# Shaping a minibinder for a Holdemanella DUF3990 protein

The target is a DUF3990 domain-containing protein from Holdemanella.

Target sequence: MILYHGTTLSRGEGIIKDHCIKHDISRVYTNTGKLDCDTTNGYVYLTPNIETAYFYGNINSLRSETNDDLKYVYIFKVEINEDKLLPDYDELKIKKIKSKDVTWKESLAICKTVRVDEDVNVNKAEYLMLPNTMNHKETEDNLNLVRKLSKSEVQSLDANVVLKEILSKWSWQKL

Starting minibinder: GFGERLERVIDRVEEERPSRAEAKARLDRLLDEALRRGELSERQHDALRALLHLAVFIGMGPDRVADAFLN

This is the structural model for those sequences.
């Protein structure tokens, strides 16, 4: 199954160097205490939706201690054996789903995300480096990309078409 | 302050589950008012609006955006 992983600039550089997405990386930010949206350690989070991967990259960049992470987001395109997919109970909790019997297919239907509990090899993966939403001055056209994504909400088909058109101007890089 | 108002709008959106268009409109009104009051720069307003709209579009929790931006 083809899935995407969105992450920060600094983490993405590490993935390229290591040729894998490590599952045992500690979270970057500490518990804020106000929102019950903690990310569980020991997983790699994946999505079939490039826009969801881009969102995660931007969110993690805002929490990073490294200012360079506010410049770009990495998106990795990986192939994952479906037998390894687990539900994303972090996002299910945010959506107030209390069931513990959710399948990974149901996780995708509800939250658009899944996770795995092992390292993801990226030797055959492709990646993109996209401007971060906070990289305003150097990426006015790319900020318009994010605005177009947010304005295409009327139909899910329109969102996919807009995203494909915009991303067609970007070349996937091989590792 | 702005942080408290942002969290309140997000809480209502998550509880009431309005349409995506209505959720975005509520966030736009809050952000436009914050810009007018000088609580956000134009750059902050544009970036935060884009990310919140993206969160609403993809069905991800806008709480994550508020938490990351305010802290």
């Amino acid at each position: 199954m083809i899935l995407y992983h969105g992450t920060t600039l600094s983490r993405g550089e590490g993935i390229i160097k290591d040729h894998c997405i490590k599952h045992d990386i500690s979270r970057v930010y500490t518990n804020t205490g106000k929102l019950d949206c903690d990310t569980t350690n020991g997983y790699v989070y994946l999505t079939p939706n490039i826009e969801t991967a881009y969102f995660y990259g931007n969110i993690n960049s805002l929490r990073s201690e490294t200012n360079d992470d506010l410049k770009y987001v990495y998106i990795f395109k990986v192939e994952i054996n479906e037998d390894k997919l687990l539900p994303d109970y972090d996002e299910l909790k945010i959506k107030k789903i209390k069931s513990k019997d959710v399948t990974w297919k149901e996780s995708l239907a509800i939250c658009k995300t899944v996770r795995v509990d092992e390292d993801v090899n990226v030797n055959k993966a492709e990646y993109l480096m996209l401007p971060n939403t906070m990289n305003h001055k150097e990426t006015e056209d790319n900020l318009n990309l994010v605005r177009k994504l947010s304005k295409s909400e009327v139909q899910s088909l329109d969102a996919n078409v807009v995203l494909k058109e915009i991303l067609s101007k970007w070349s996937w890089q091989k590792l | 302050g702005f942080g408290e108002r942002l969290e309140r709008v997000i809480d209502r959106v998550e509880e009431e589950r309005p349409s995506r268009a209505e959720a975005k409109a509520r966030l736009d009104r809050l952000l436009d008012e914050a810009l007018r009051r000088g609580e956000l720069s134009e750059r902050q307003h544009d970036a935060l609006r884009a990310l919140l709209h993206l969160a609403v579009f993809i069905g991800m929790g806008p709480d994550r955006v508020a938490d990351a931006f305010l802290n």

All structures and outcomes here are computed predictions, plausible but unconfirmed by experiment.

## Helix 4, helix 3 and the loop between them

Leucine in place of Val65, on the binder's helix 4, ranks lower than the starting design, which serves as the baseline. Valine nestles against the target's Phe55 and Ile59, whereas the mutant cannot be placed reliably on the target. Both side chains are hydrophobic, so leucine's greater length or different branching is the likely problem.

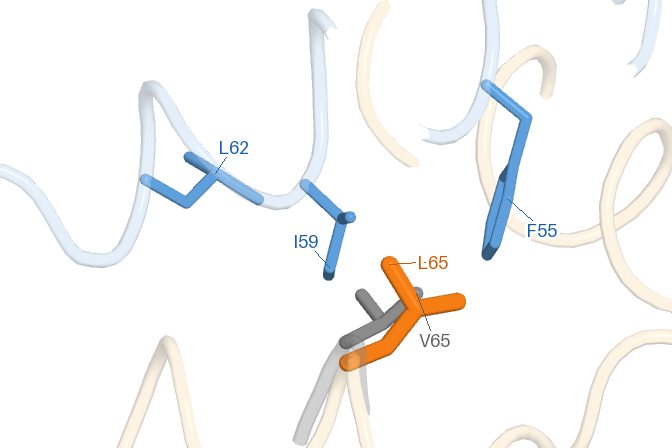
Leucine (orange) in place of Val65 (gray), with the target's Phe55, Ile59 and Leu62 in blue. These views use one predicted model apiece and draw its polar contacts as dashes; a bond that most other predictions lack is treated as absent in the text.

Serine in place of Gly61, in the loop joining helices 3 and 4, is predicted to strengthen binding. Glycine has no lasting contact, while serine grazes the target's Phe55 and Ile94. Elsewhere, binder Glu7 meets target Leu35. Serine may help by making the loop less flexible. This mutant becomes the baseline.

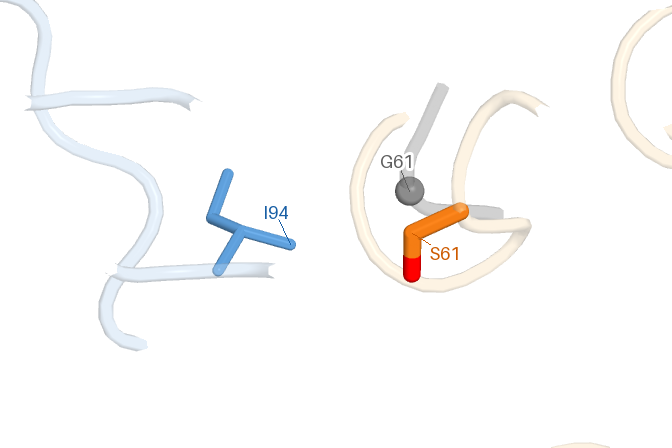
Serine in place of Gly61, beside target Ile94.

With phenylalanine in place of Leu51 on helix 3 and tryptophan in place of Gly59 in the loop, predicted affinity falls sharply. In the baseline, Leu51 rests against the target's Asn58 and Leu62, and Gly59's backbone hydrogen-bonds to target Lys95. The mutant has no dependable binding arrangement. Either bulky ring could cause crowding, but their effects cannot be separated.

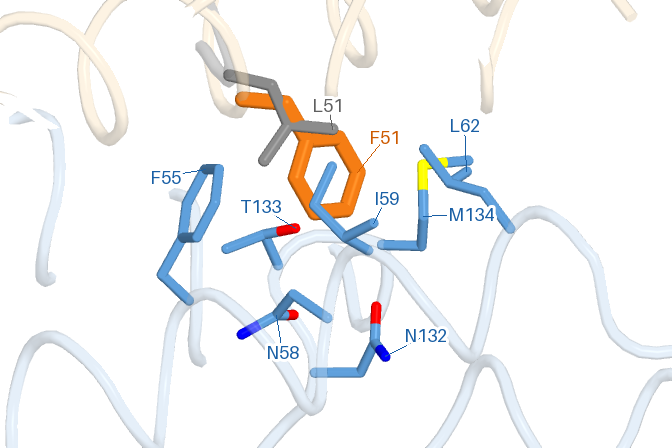
Phenylalanine in place of Leu51, among target residues including Phe55, Asn58 and Leu62.

Aspartate in place of Ala68, on helix 4, is expected to hurt badly. Alanine's methyl group fits against the target's Ile59, Leu62 and Arg63, and with aspartate the binder's position becomes uncertain. Despite the nearby arginine, this spot is probably too tight and oily for a carboxylate.

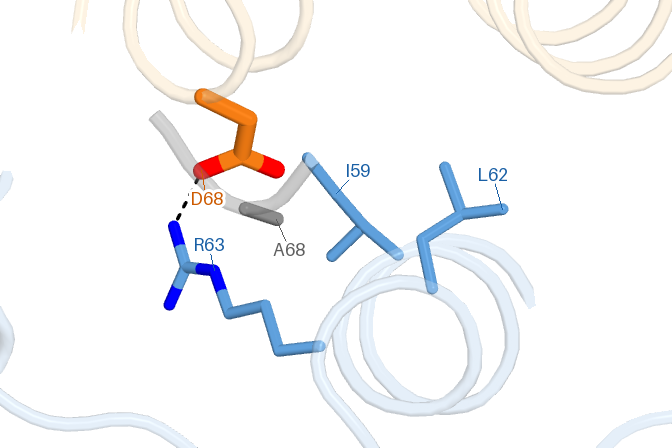
Aspartate in place of Ala68, with target Ile59, Leu62 and Arg63.

## The target's Lys34 loop and Phe55 patch

Tryptophan in place of Glu7, on helix 1, leaves predicted affinity about the same. The side chain trades contact with target Leu35 for neighboring Lys34, which also gains a salt bridge to binder Asp11. Meanwhile, binder Arg64 loses a hydrogen bond to the backbone of target Cys37. The gains and losses may cancel, and the mutation is not kept.

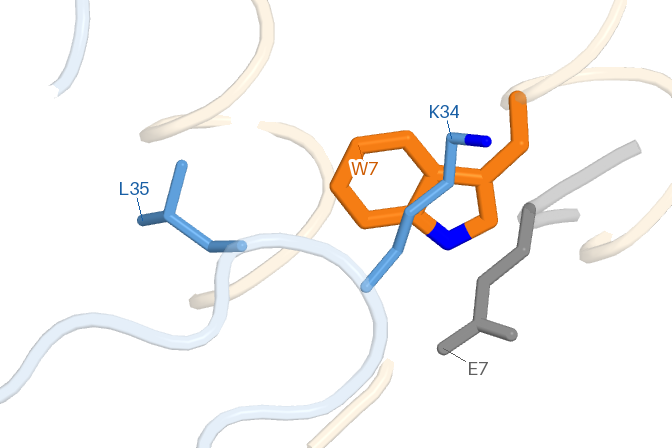
Tryptophan in place of Glu7, near target Lys34 and Leu35.

Alanine in place of Leu54, on helix 3, is predicted to weaken binding. Leucine reaches the target's Tyr54, Phe55 and Val146. Alanine only brushes Phe55, and the binder shifts. A new salt bridge from binder Glu4 to target Lys34 apparently cannot make up for the lost hydrophobic packing.

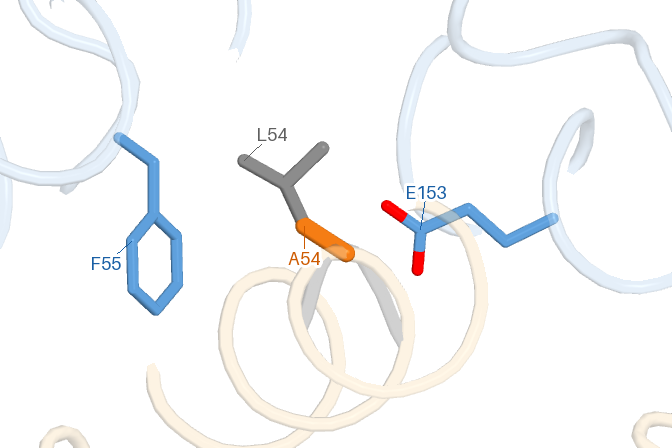
Alanine in place of Leu54, with the old binder overlaid on the new pose beside target Phe55 and Glu153.

The mutant with glutamate in place of Val65 ranks far lower than the baseline. Valine's fit against the target's Phe55 and Ile59 gives way to a complex too uncertain to interpret. Like leucine, glutamate is longer than valine, and it probably adds the cost of burying a charge against nonpolar side chains.

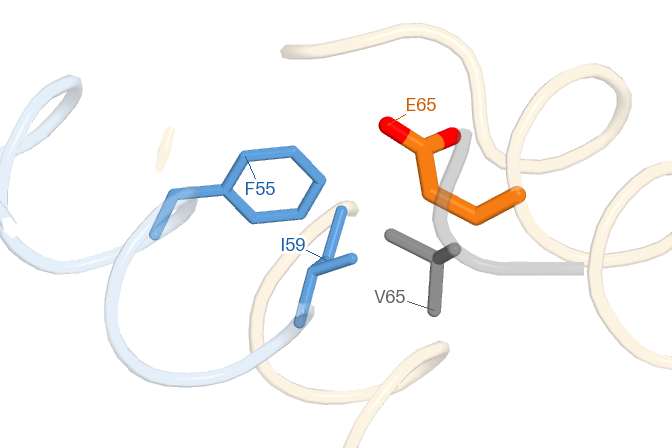
Glutamate in place of Val65, next to target Phe55 and Ile59.

With histidine in place of Asp63, on helix 4, predicted affinity rises. Aspartate only skims the target's Leu35 and Cys37, while histidine settles against Leu35. The backbone of binder Ile58 also gains a hydrogen bond to target Lys112. A mostly neutral ring plausibly suits a leucine neighbor better than a carboxylate does. His63 joins Ser61 in the baseline.

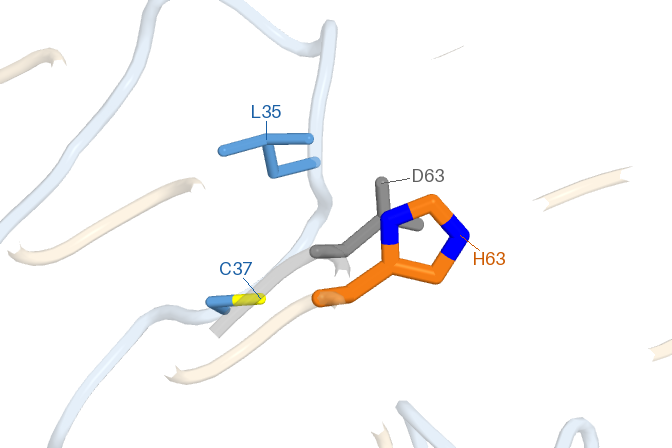
Histidine in place of Asp63, with target Leu35 and Cys37.

## The face of helix 3 and its neighbors

Together, lysine in place of Ala50 on helix 3 and leucine in place of Val65 are predicted to weaken binding greatly. Alanine lightly touches target Thr133, whereas lysine extends to the target's Thr139 and Leu143, hydrogen-bonding to the threonine. Position 65 exchanges target Phe55 for Ile59, and the binder moves. Leucine already ranked lower on its own, so it probably contributes, while lysine's share is unknown.

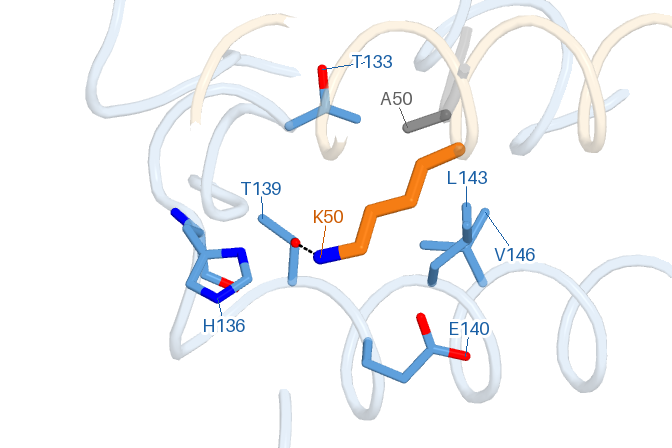
Lysine in place of Ala50, among target residues including Thr133, Thr139 and Leu143.

Glutamine in place of Leu51, paired with lysine in place of Arg64 on helix 4, is expected to hurt. Glutamine keeps leucine's partners and adds a hydrogen bond to target Thr133. Lysine preserves the salt bridge to target Glu91 but lacks arginine's hydrogen bonds to the target's Thr39 and Cys37 backbone. Binder Gly59 also lets go of target Lys95. The lost bonds or the added polarity at position 51 could be responsible.

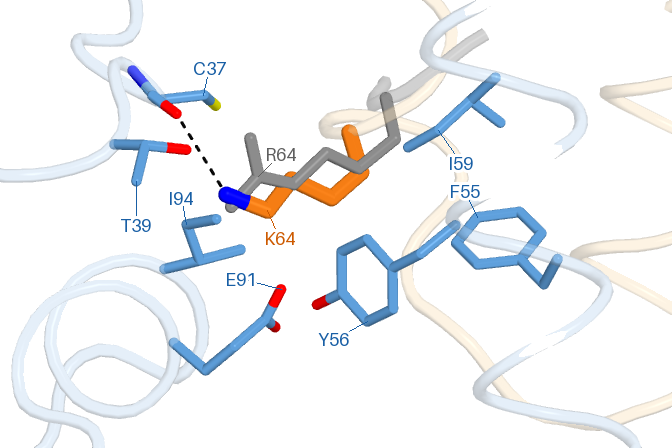
Lysine in place of Arg64, with target residues including Cys37, Thr39 and Glu91.

Tyrosine in place of Ile58, at the end of helix 3, ranks lower. Isoleucine lies against the target's Glu51 and Phe55, and its backbone hydrogen-bonds to target Lys112. Tyrosine retains only Glu51, and binder Met60 loses target Tyr56. The long, flat ring seems a poorer match than a compact branched chain.

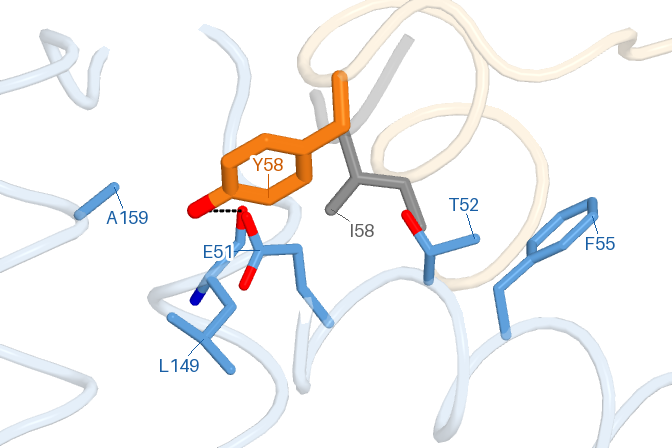
Tyrosine in place of Ile58, near target residues including Glu51, Thr52 and Phe55.

With isoleucine in place of Leu51, predicted affinity falls. The side chain keeps target Leu62 but swaps Asn58 for Phe55, and binder Ala68 loses touch with target Arg63. Since leucine and isoleucine are hydrophobic isomers, shape appears to matter here.

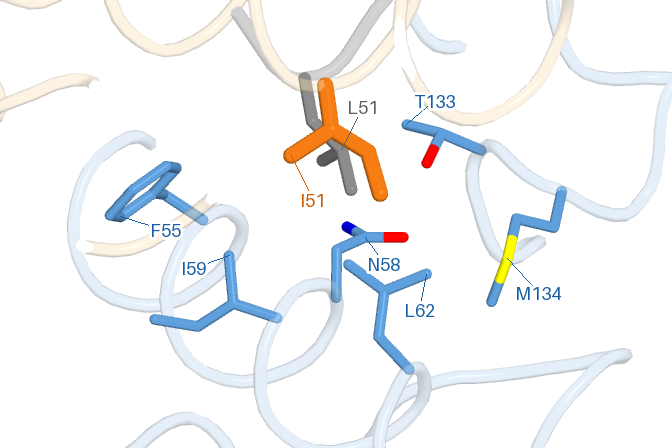
Isoleucine in place of Leu51, with target residues including Phe55, Asn58 and Leu62.

## Helix 2 and the flanks of the interface

Aspartate in place of Arg20, on helix 2, is predicted to weaken binding. Neither residue holds a persistent contact with the target, although binder Ala68 again parts from target Arg63. The contacts do not really explain this result; the charge reversal might act at a distance.

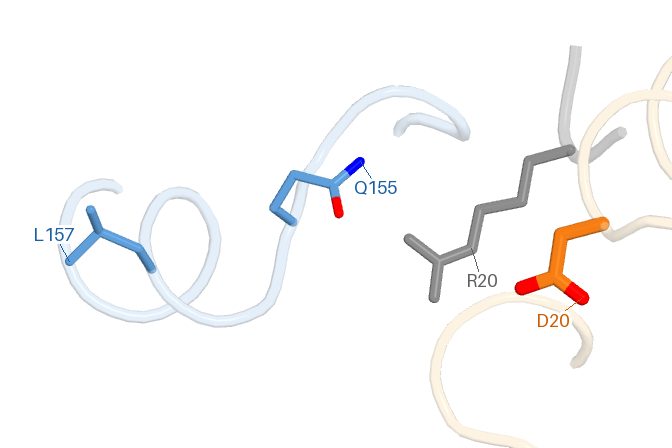
Aspartate in place of Arg20, with target Gln155 and Leu157.

Aspartate in place of Phe57 on helix 3, combined with glutamine in place of Arg64, is expected to help. Phenylalanine hardly reaches target Ala159, whereas aspartate hydrogen-bonds to that residue's backbone, though it also lies against the target's like-charged Asp158. Glutamine replaces arginine's salt bridge to target Glu91 with a hydrogen bond. It gives up the target's Cys37, Thr39 and Tyr56, keeps Phe55 and Ile94, and adds Leu35.

Farther away, binder Asp11, Arg43 and Asp46 gain contacts with target Lys34, His136 and Ser150, respectively. The binder may sit better overall, but neither mutation can take the credit alone. Both enter the baseline.

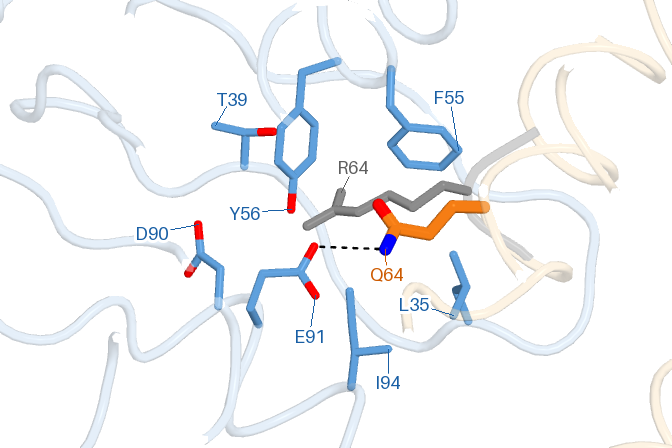
Glutamine in place of Arg64, among target residues including Leu35, Phe55, Glu91 and Ile94.

A mutant carrying phenylalanine in place of Ala50 and leucine in place of Ala68 ranks lower. Position 50 leaves the target's Leu149 and Ser150 for Tyr54, Thr133 and Val146. Position 68 keeps target Leu62 and Arg63 but loses Ile59. The contacts just gained by binder Asp11, Arg43 and Asp46 disappear, suggesting that bulk at one or both sites disturbs the fit.

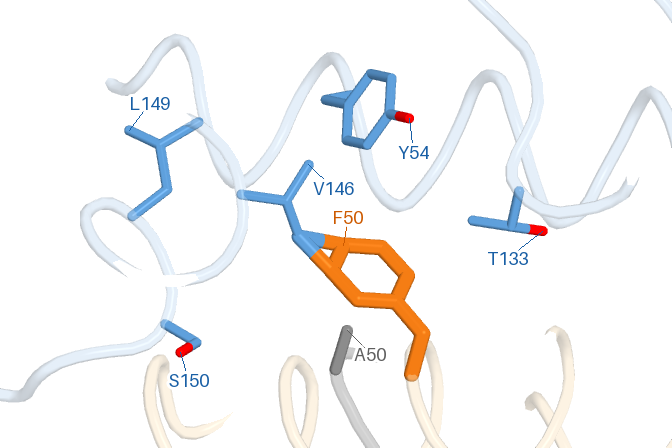
Phenylalanine in place of Ala50, with target Tyr54, Thr133, Val146, Leu149 and Ser150.

Isoleucine in place of Ala68 is expected to hurt. It touches the same target residues as alanine, Ile59, Leu62 and Arg63, yet binder Asp11 and Asp46 no longer rest against target Lys34 and Ser150. The larger side chain may nudge the binder off its other contacts.

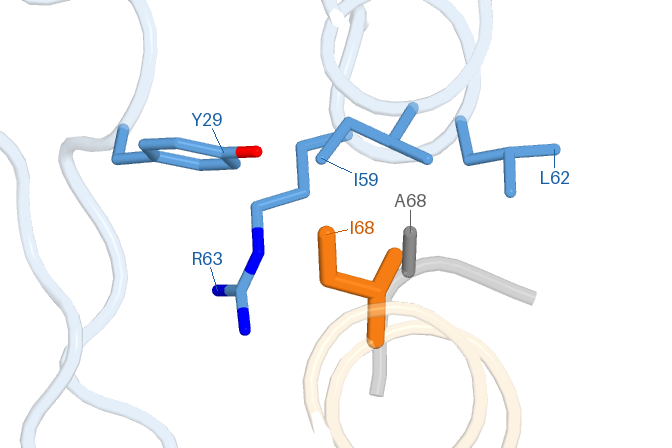
Isoleucine in place of Ala68, beside target Tyr29, Ile59, Leu62 and Arg63.

## The whole interface

The best design carries serine in place of Gly61, histidine in place of Asp63, aspartate in place of Phe57 and glutamine in place of Arg64. It ranks far higher than the start, and its interface is predicted with confidence.

Final sequence: GFGERLERVIDRVEEERPSRAEAKARLDRLLDEALRRGELSERQHDALRALLHLAVDIGMSPHQVADAFLN

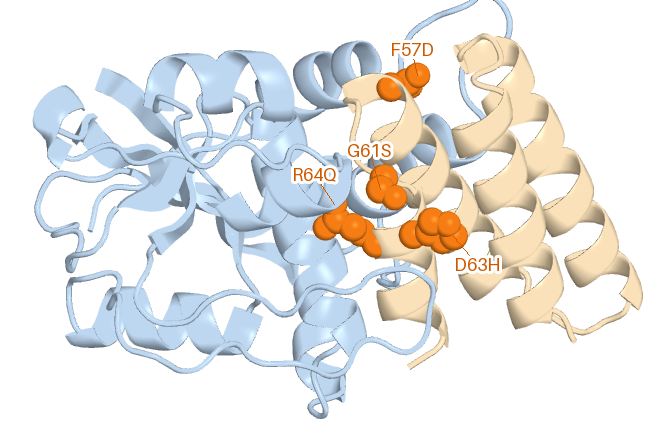
The final complex, with the target pale blue, the binder pale orange and the side chains changed from the start as orange spheres.

The predictions favor a closely fitted hydrophobic face over the target's Phe55, Ile59 and Leu62. On the binder, that means leucines at 51 and 54, isoleucine at 58, valine at 65 and a small alanine at 68. Binder Ala55 and Met60 also cover target Phe55, though neither was varied.

Around that center, they favor serine at binder position 61 and histidine at 63, against target Leu35. Binder Asp57 and Gln64 are favored as a pair, offering hydrogen bonds to the target's Ala159 backbone and Glu91. Keeping binder Ala50 and Gly59 small also looks sensible, although each was changed only alongside another mutation.

The predictions argue most clearly against negative charge at binder positions 65 and 68. They also disfavor extra bulk at 58, 65 or 68, trimming Leu54, changing the branching of Leu51 and reversing the charge of Arg20. At the center of this interface, a side chain appears to need the right size and shape as well as hydrophobic character.